Q: The target is an N-acetylglutamate synthase-like GNAT family acetyltransferase from Priestia.

Target sequence: MKEITSIRIDPAIKRLLSYATSEEKIDEEYNKYICSPNRKLYSGGVNGKIISCIGVEILNSRDGVIKHIAVLPKERGSGMGSSMIRFICKEYNLNSISAETDKDAVLFYDNFGFRITSLGEKYPGVERFLCELDLK

Starting minibinder: GLGIFSNFLLNKITDEDLEELGISEEELERFEAVFRLLKNVNFKQLFGTPEEHEEALREAMAAFKKNREVVRKILKRLSPKMWEKLVKAYEASQ

Structure prediction before any mutation:
């Protein structure tokens, strides 16, 4: 796992972020990672190639919020997502970690052991879920 | 202070912008290193021990002193370019 700190975004990271947020927002979200002291972006790689990323916000209570998580399609199902979450929890000695996600990804968090709460439909046909994991 | 850069889209700086501003890739990397260390000072202030915060501050100040001409050059030249890009982006959204 390598922390991403360069001001200019690597195309591989931009591609990964496109799986987790809209194209229009990538530049702004990346800038938040670079500029905000409590936001961290990490990449995961295999044989020197970037294949995954995780972006987190760490609150003053030492609770983590996953803002972005992505794995290249060919590498999905390999445990990379779970490995990145475990790395972040240990690296920052978190008290808890949470994410807000959609129905496509909620099973991943459920299988990991997160507590799932429906937030209802924020847009017509788009249900959102709060996923929470207590670590202490 | 450095909080101004939190409102900029720093990742929109192009090779053409750097060439126009007379900023080399090496100079940008030196600036990035200092910027990263200063960000870490704030992180250790929030989440570290007093000793860790003090060490981060010493490291950041040492890097800043070593690179002060490059930091001053980039802050002076890059800020107007960033404001220009922000204004253009706002105008395009209207």
């Amino acid at each position: 796992m390598k922390e991403i700190t360069s001001i200019r975004i690597d195309p591989a990271i931009k591609r990964l972020l496109s799986y987790a947020t809209s194209e229009e927002k990538i530049d702004e979200e990346y800038n938040k990672y670079i500029c905000s002291p409590n936001r961290k972006l990490y990449s995961g790689g295999v044989n020197g190639k970037i294949i995954s990323c995780i972006g987190v916000e760490i609150l003053n209570s030492r609770d983590g919020v996953i803002k972005h998580i992505a794995v290249l399609p060919k590498e999905r199902g390999s445990g990379m997502g779970s490995s990145m979450i475990r790395f972040i929890c240990k690296e920052y000695n978190l008290n808890s970690i949470s994410a807000e996600t959609d129905k496509d990804a909620v099973l991943f968090y459920d299988n990991f052991g997160f507590r799932i709460t429906s937030l209802g439909e924020k847009y017509p046909g788009v249900e959102r879920f709060l996923c929470e994991l207590d670590l202490k | 202070g450095l909080g101004i850069f939190s409102n900029f889209l720093l990742n929109k700086i192009t090779d053409e912008d750097l060439e126009e501003l007379g900023i080399s890739e090496e100079e940008l990397e030196r600036f990035e290193a200092v910027f990263r260390l200063l960000k870490n000072v704030n992180f250790k202030q929030l989440f570290g021990t007093p000793e860790e915060h003090e060490e981060a501050l010493r490291e950041a100040m040492a890097a800043f002193k070593k690179n002060r001409e490059v930091v001053r050059k980039i802050l002076k030249r890059l800020s107007p370019k960033m404001w220009e890009k922000l204004v253009k982006a706002y105008e395009a959204s209207q």

A: The structures are computed, so every effect on binding is a prediction rather than a measurement.

Q: What does K12→T, in a binder loop, do?

A: It is predicted to weaken binding. Binder K12 forms a salt bridge with target D27, and the candidate has no reliable pose. Threonine, short and neutral, presumably cannot replace that pairing.

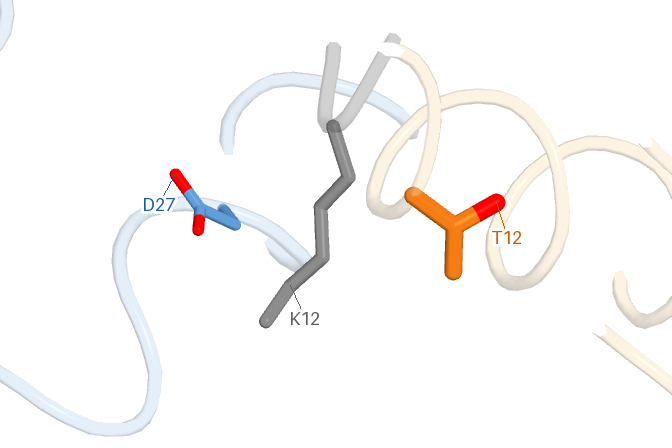
K12→T beside target D27, with the old side chain gray, the new one orange and target residues blue. Only one of the repeated predictions is pictured each time, with dashes for its possible hydrogen bonds; the text follows the consensus of the predictions, so the two can differ.

Q: And N11→L, next door?

A: Predicted binding is unchanged. Asparagine hydrogen-bonds to target D27 and rests against Y30, whereas leucine only grazes target C35. Binder L10 and K12 lose contacts too, but binder I13 and L28 gain packing against target I7 and R8, which may compensate.

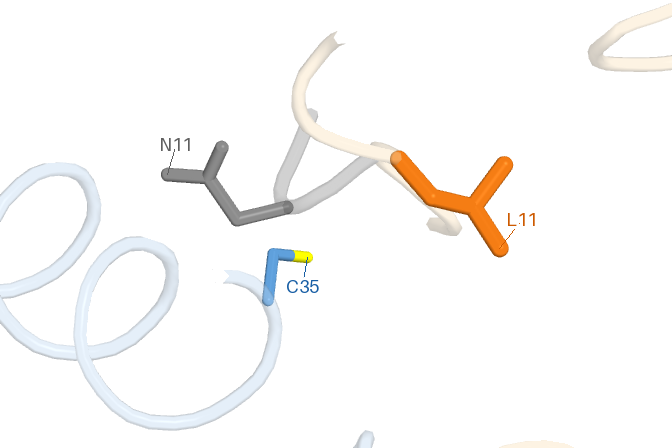
N11→L near target C35, with the old binder overlaid on the new pose.

Q: What about N11→T/F35→Y?

A: Predicted binding is reduced, with no dependable pose. F35, in the binder's second helix, lies against target I34 and C35. An added hydroxyl may suit that nonpolar patch poorly, though neither substitution is tested alone.

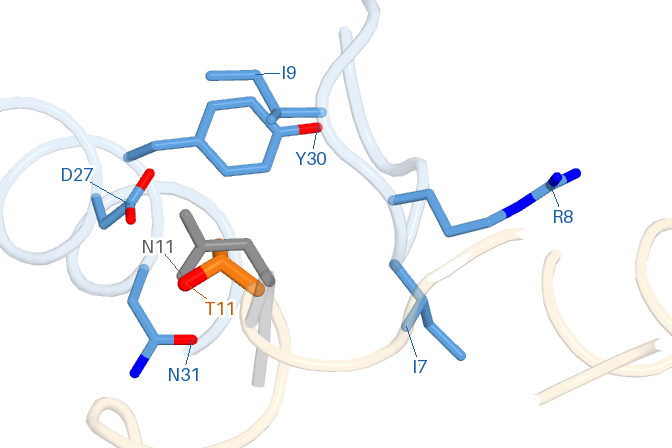
N11→T with target residues including D27, Y30 and N31.

Q: How does F5→D/L46→M fare?

A: Predicted binding is improved, and this candidate becomes the parent, the design that further substitutions build on. In the second helix, L46 hardly reaches target N60, while flexible methionine settles against target N38. Loop position 5 only skims the target before and after. Binder N11 also trades a hydrogen bond to target D27 for packing on N31, so the gain has no single evident source.

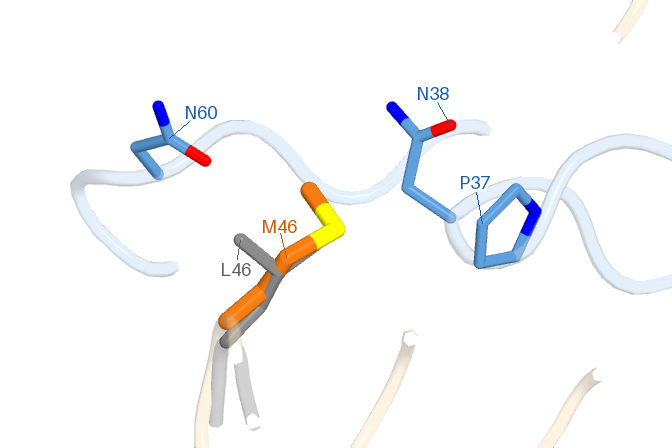
L46→M with target P37, N38 and N60.

Q: What happens with N11→G/K39→V?

A: Predicted binding is unchanged, so the parent stays. K39, in the binder's second helix, hydrogen-bonds to the backbone of target Y33, S36 and R39; valine keeps only packing against P37. Glycine largely gives up the contacts at binder position 11. Removing a positive charge near target K40, and new packing of binder F43 on target P37, may offset these losses.

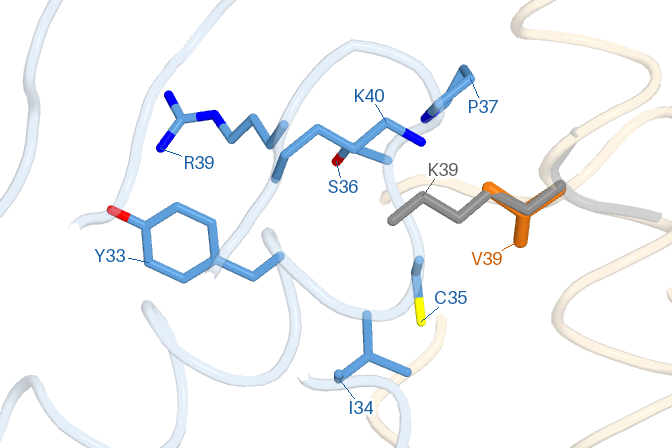
K39→V with target Y33 through P37, R39 and K40.

Q: And I13→V/E32→L?

A: The pair is predicted to weaken binding greatly, leaving no credible pose. E32, in the binder's second helix, hydrogen-bonds to the backbone of target I7, which leucine's side chain cannot do. Binder loop residue I13 also leans on that isoleucine, so shortening it may contribute.

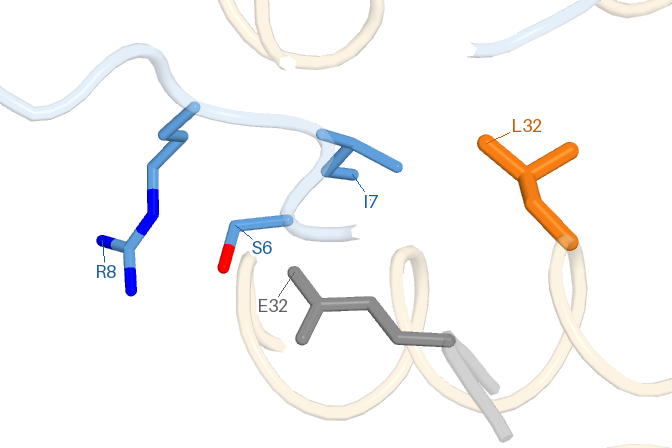
E32→L with target S6, I7 and R8.

Q: What comes of L28→D/K39→M?

A: Predicted binding is sharply reduced, and the binder's placement is uncertain. L28, also in the second helix, sits against target I7, a hydrophobic neighbor unlikely to welcome aspartate. Methionine cannot make lysine's hydrogen bonds, but valine was tolerated without them, so that loss alone is an unconvincing explanation.

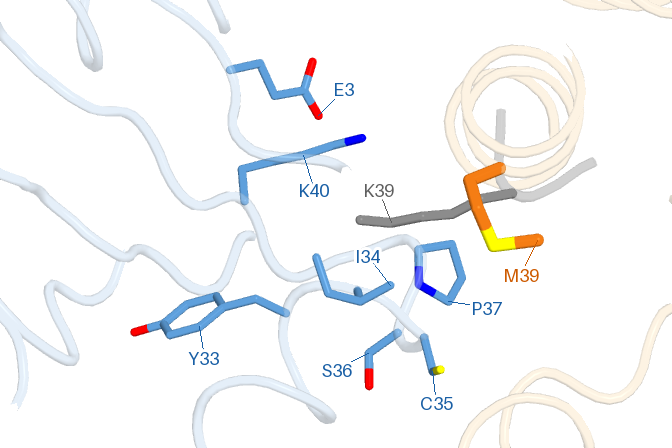
K39→M with target residues including Y33, I34, S36 and P37.

Q: What about L28→P/F35→H?

A: This is predicted to weaken binding severely, with no trustworthy pose. Proline may distort the helix where leucine meets target I7, and histidine offers target I34 and C35 a smaller, more polar ring. Either could be responsible.

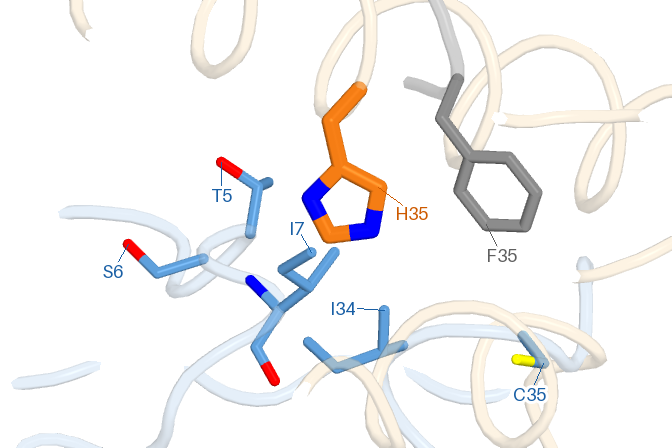
F35→H with target residues including I7, I34 and C35.

Q: And R36→L/K39→Y, both in the second helix?

A: Predicted binding is greatly reduced, and no clear pose emerges. In the parent, R36 rests on target T5 and K39 reaches the target backbone around Y33 to R39. A bulky ring may not fit there, although this pair cannot separate the two effects.

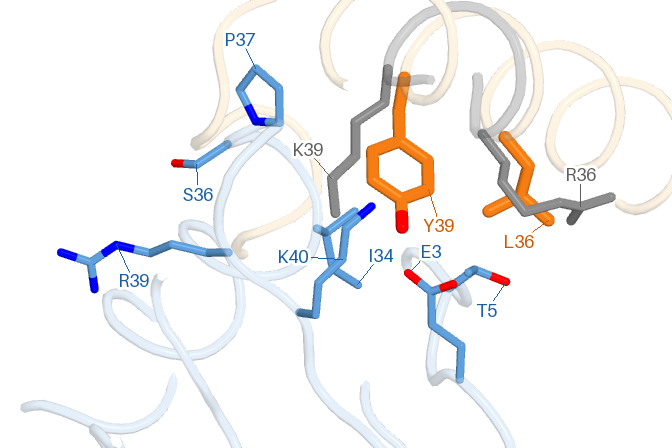
R36→L/K39→Y with target residues including T5, I34, S36 and P37.

Q: How does N11→I/L28→V compare?

A: Predicted binding is unchanged. Isoleucine keeps neither of asparagine's contacts with target D27 and N31, valine only brushes target I7 and R8, and binder residues 8 to 10 lose contacts too. The contacts do not explain this tolerance.

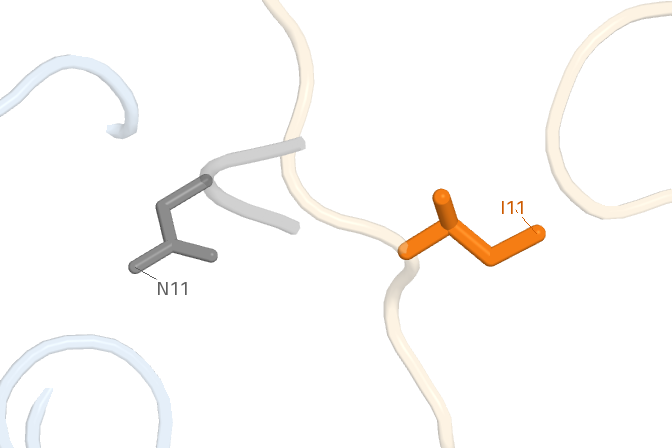
N11→I, with the old binder overlaid on the new pose.

Q: What does F35→W/N42→D do?

A: It is predicted to strengthen binding and becomes the parent. Where phenylalanine offered only packing, tryptophan hydrogen-bonds to the backbone of target I34, plausibly through its ring NH. Further along the helix, aspartate keeps asparagine's contact with target P37. Binder K39 also shifts from target S36 and P37 toward I34 and C35. The new bond is an appealing explanation, but the credit belongs to the pair.

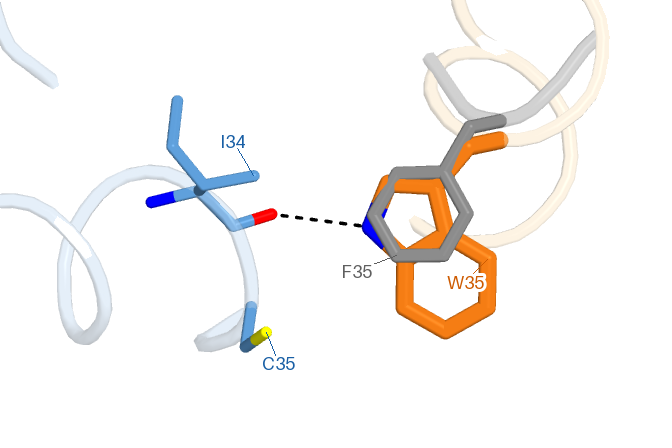
F35→W with target I34 and C35.

Q: And F43→L, in the same helix?

A: Predicted binding is greatly reduced. Phenylalanine lies against target K40 and Y92, and with leucine no convincing pose remains. Since leucine is also hydrophobic, this surface probably needs the ring's reach and flat face.

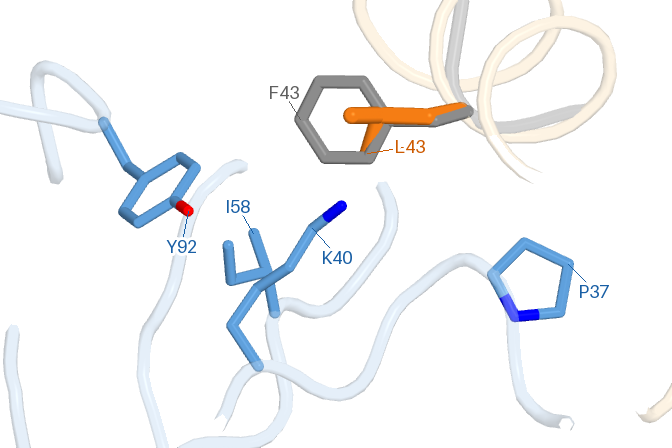
F43→L with target P37, K40, I58 and Y92.

Q: What about K39→Y alone?

A: It is predicted to weaken binding drastically, leaving the pose unresolved. In this parent, lysine hydrogen-bonds to the backbone of target Y33 and I34. Given the earlier tolerance of small valine, tyrosine's bulk seems a likelier problem than the missing amine.

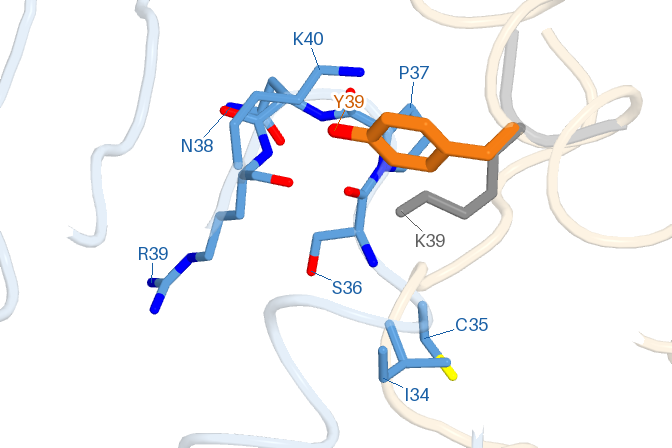
K39→Y with target I34 through K40.

Q: How does the loop substitution L9→G fare?

A: It leaves predicted binding unchanged and is not kept. Leucine's packing against target N31 mostly disappears, while binder S6 picks up target C35. The leucine side chain appears dispensable.

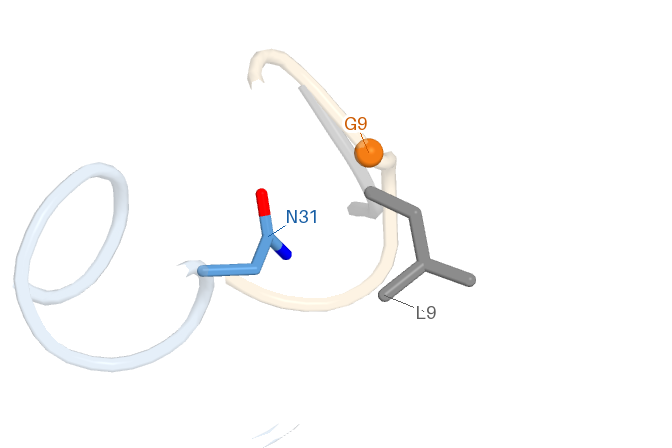
L9→G beside target N31.

Q: And L10→F/L28→E?

A: Predicted binding is reduced. In the loop, phenylalanine retains target I7 and adds I34 and C35, but loses leucine's backbone hydrogen bond to target N31. Binder E28 gains a salt bridge to target R8 as binder E25 loses its own, and binder L9 and N11 also shed contacts. The new interactions seem to come at the expense of existing ones.

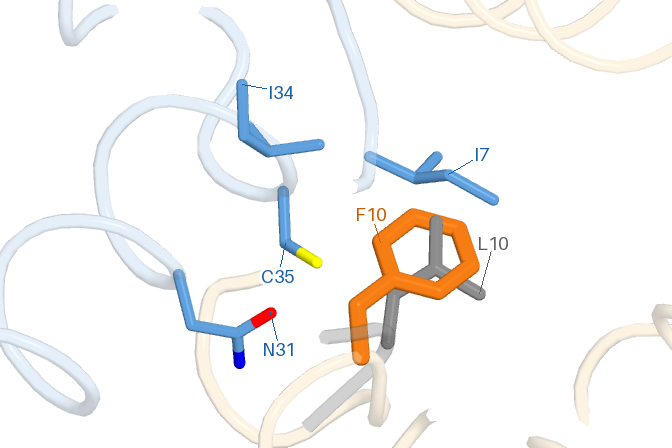
L10→F with target I7, N31, I34 and C35.

Q: What happens with R36→V?

A: Predicted binding is improved, making this the parent. Valine rests on target T5 just as arginine does, while binder F47 loses touch with target N38. A compact side chain may provide that packing with less flexibility to restrain, but the contacts show no clear cause.

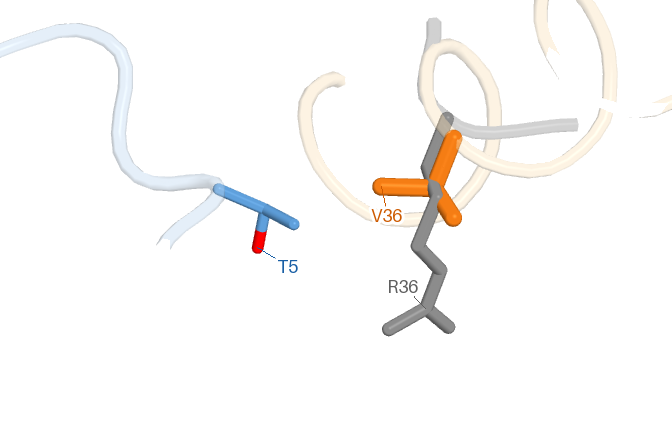
R36→V beside target T5.

Q: What about F8→I/E32→N?

A: The pair is predicted to strengthen binding and is kept. Asparagine preserves glutamate's hydrogen bond to the backbone of target I7 and adds one to that of T5, probably because an amide can both accept and donate. In the loop, isoleucine retains the backbone bond to target N31 but drops phenylalanine's packing on C35. Neither substitution is isolated.

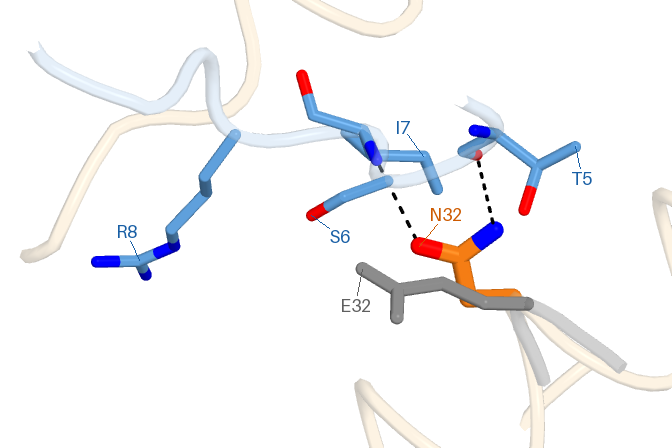
E32→N with target T5, S6, I7 and R8.

Q: Which candidate is best overall?

A: The one carrying F5→D/F8→I/E32→N/F35→W/R36→V/N42→D/L46→M. Its predicted binding is greatly improved over the start, and its interface is modeled with confidence.

Its sequence: GLGIDSNILLNKITDEDLEELGISEEELERFNAVWVLLKNVDFKQMFGTPEEHEEALREAMAAFKKNREVVRKILKRLSPKMWEKLVKAYEASQ

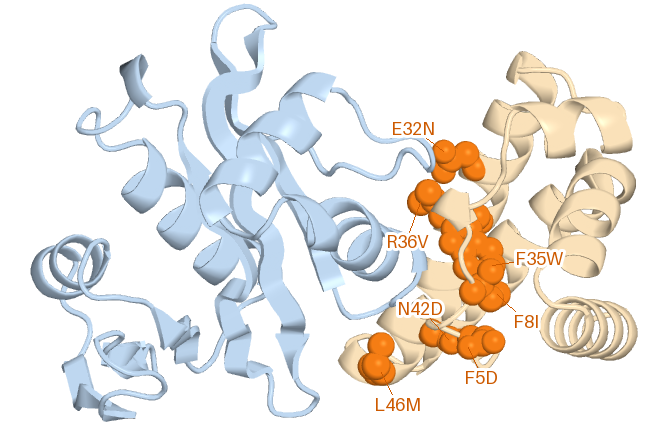
The whole complex, with the target pale blue, the binder pale orange and side chains that differ from the start as orange spheres.

Q: What does this target want from a binder?

A: The predictions favor a second helix that combines packing with hydrogen bonds to the target's backbone. Around target T5 to I7, that means an amide at binder position 32, compact valine at 36, and hydrophobic support from binder L10 and F31, with binder D15 pairing with target R8. At target Y33 to C35, the favored partners are the hydrogen-bond donors W35 and K39. Binder D42 and M46 cover target P37 and N38, while aromatic binder F43 meets target K40, I58 and Y92. Binder F47 spans target I58 to R62, though no candidate varies it.

The binder loop holds target N31 largely through backbone bonds and tolerates several changes at positions 9 and 11. The predictions most clearly disfavor leucine at 43, tyrosine at 39 and threonine in place of K12. With less certainty, because the evidence comes from pairs, they also disfavor an acid or proline at 28, leucine at 32, histidine or tyrosine at 35, and phenylalanine at 10.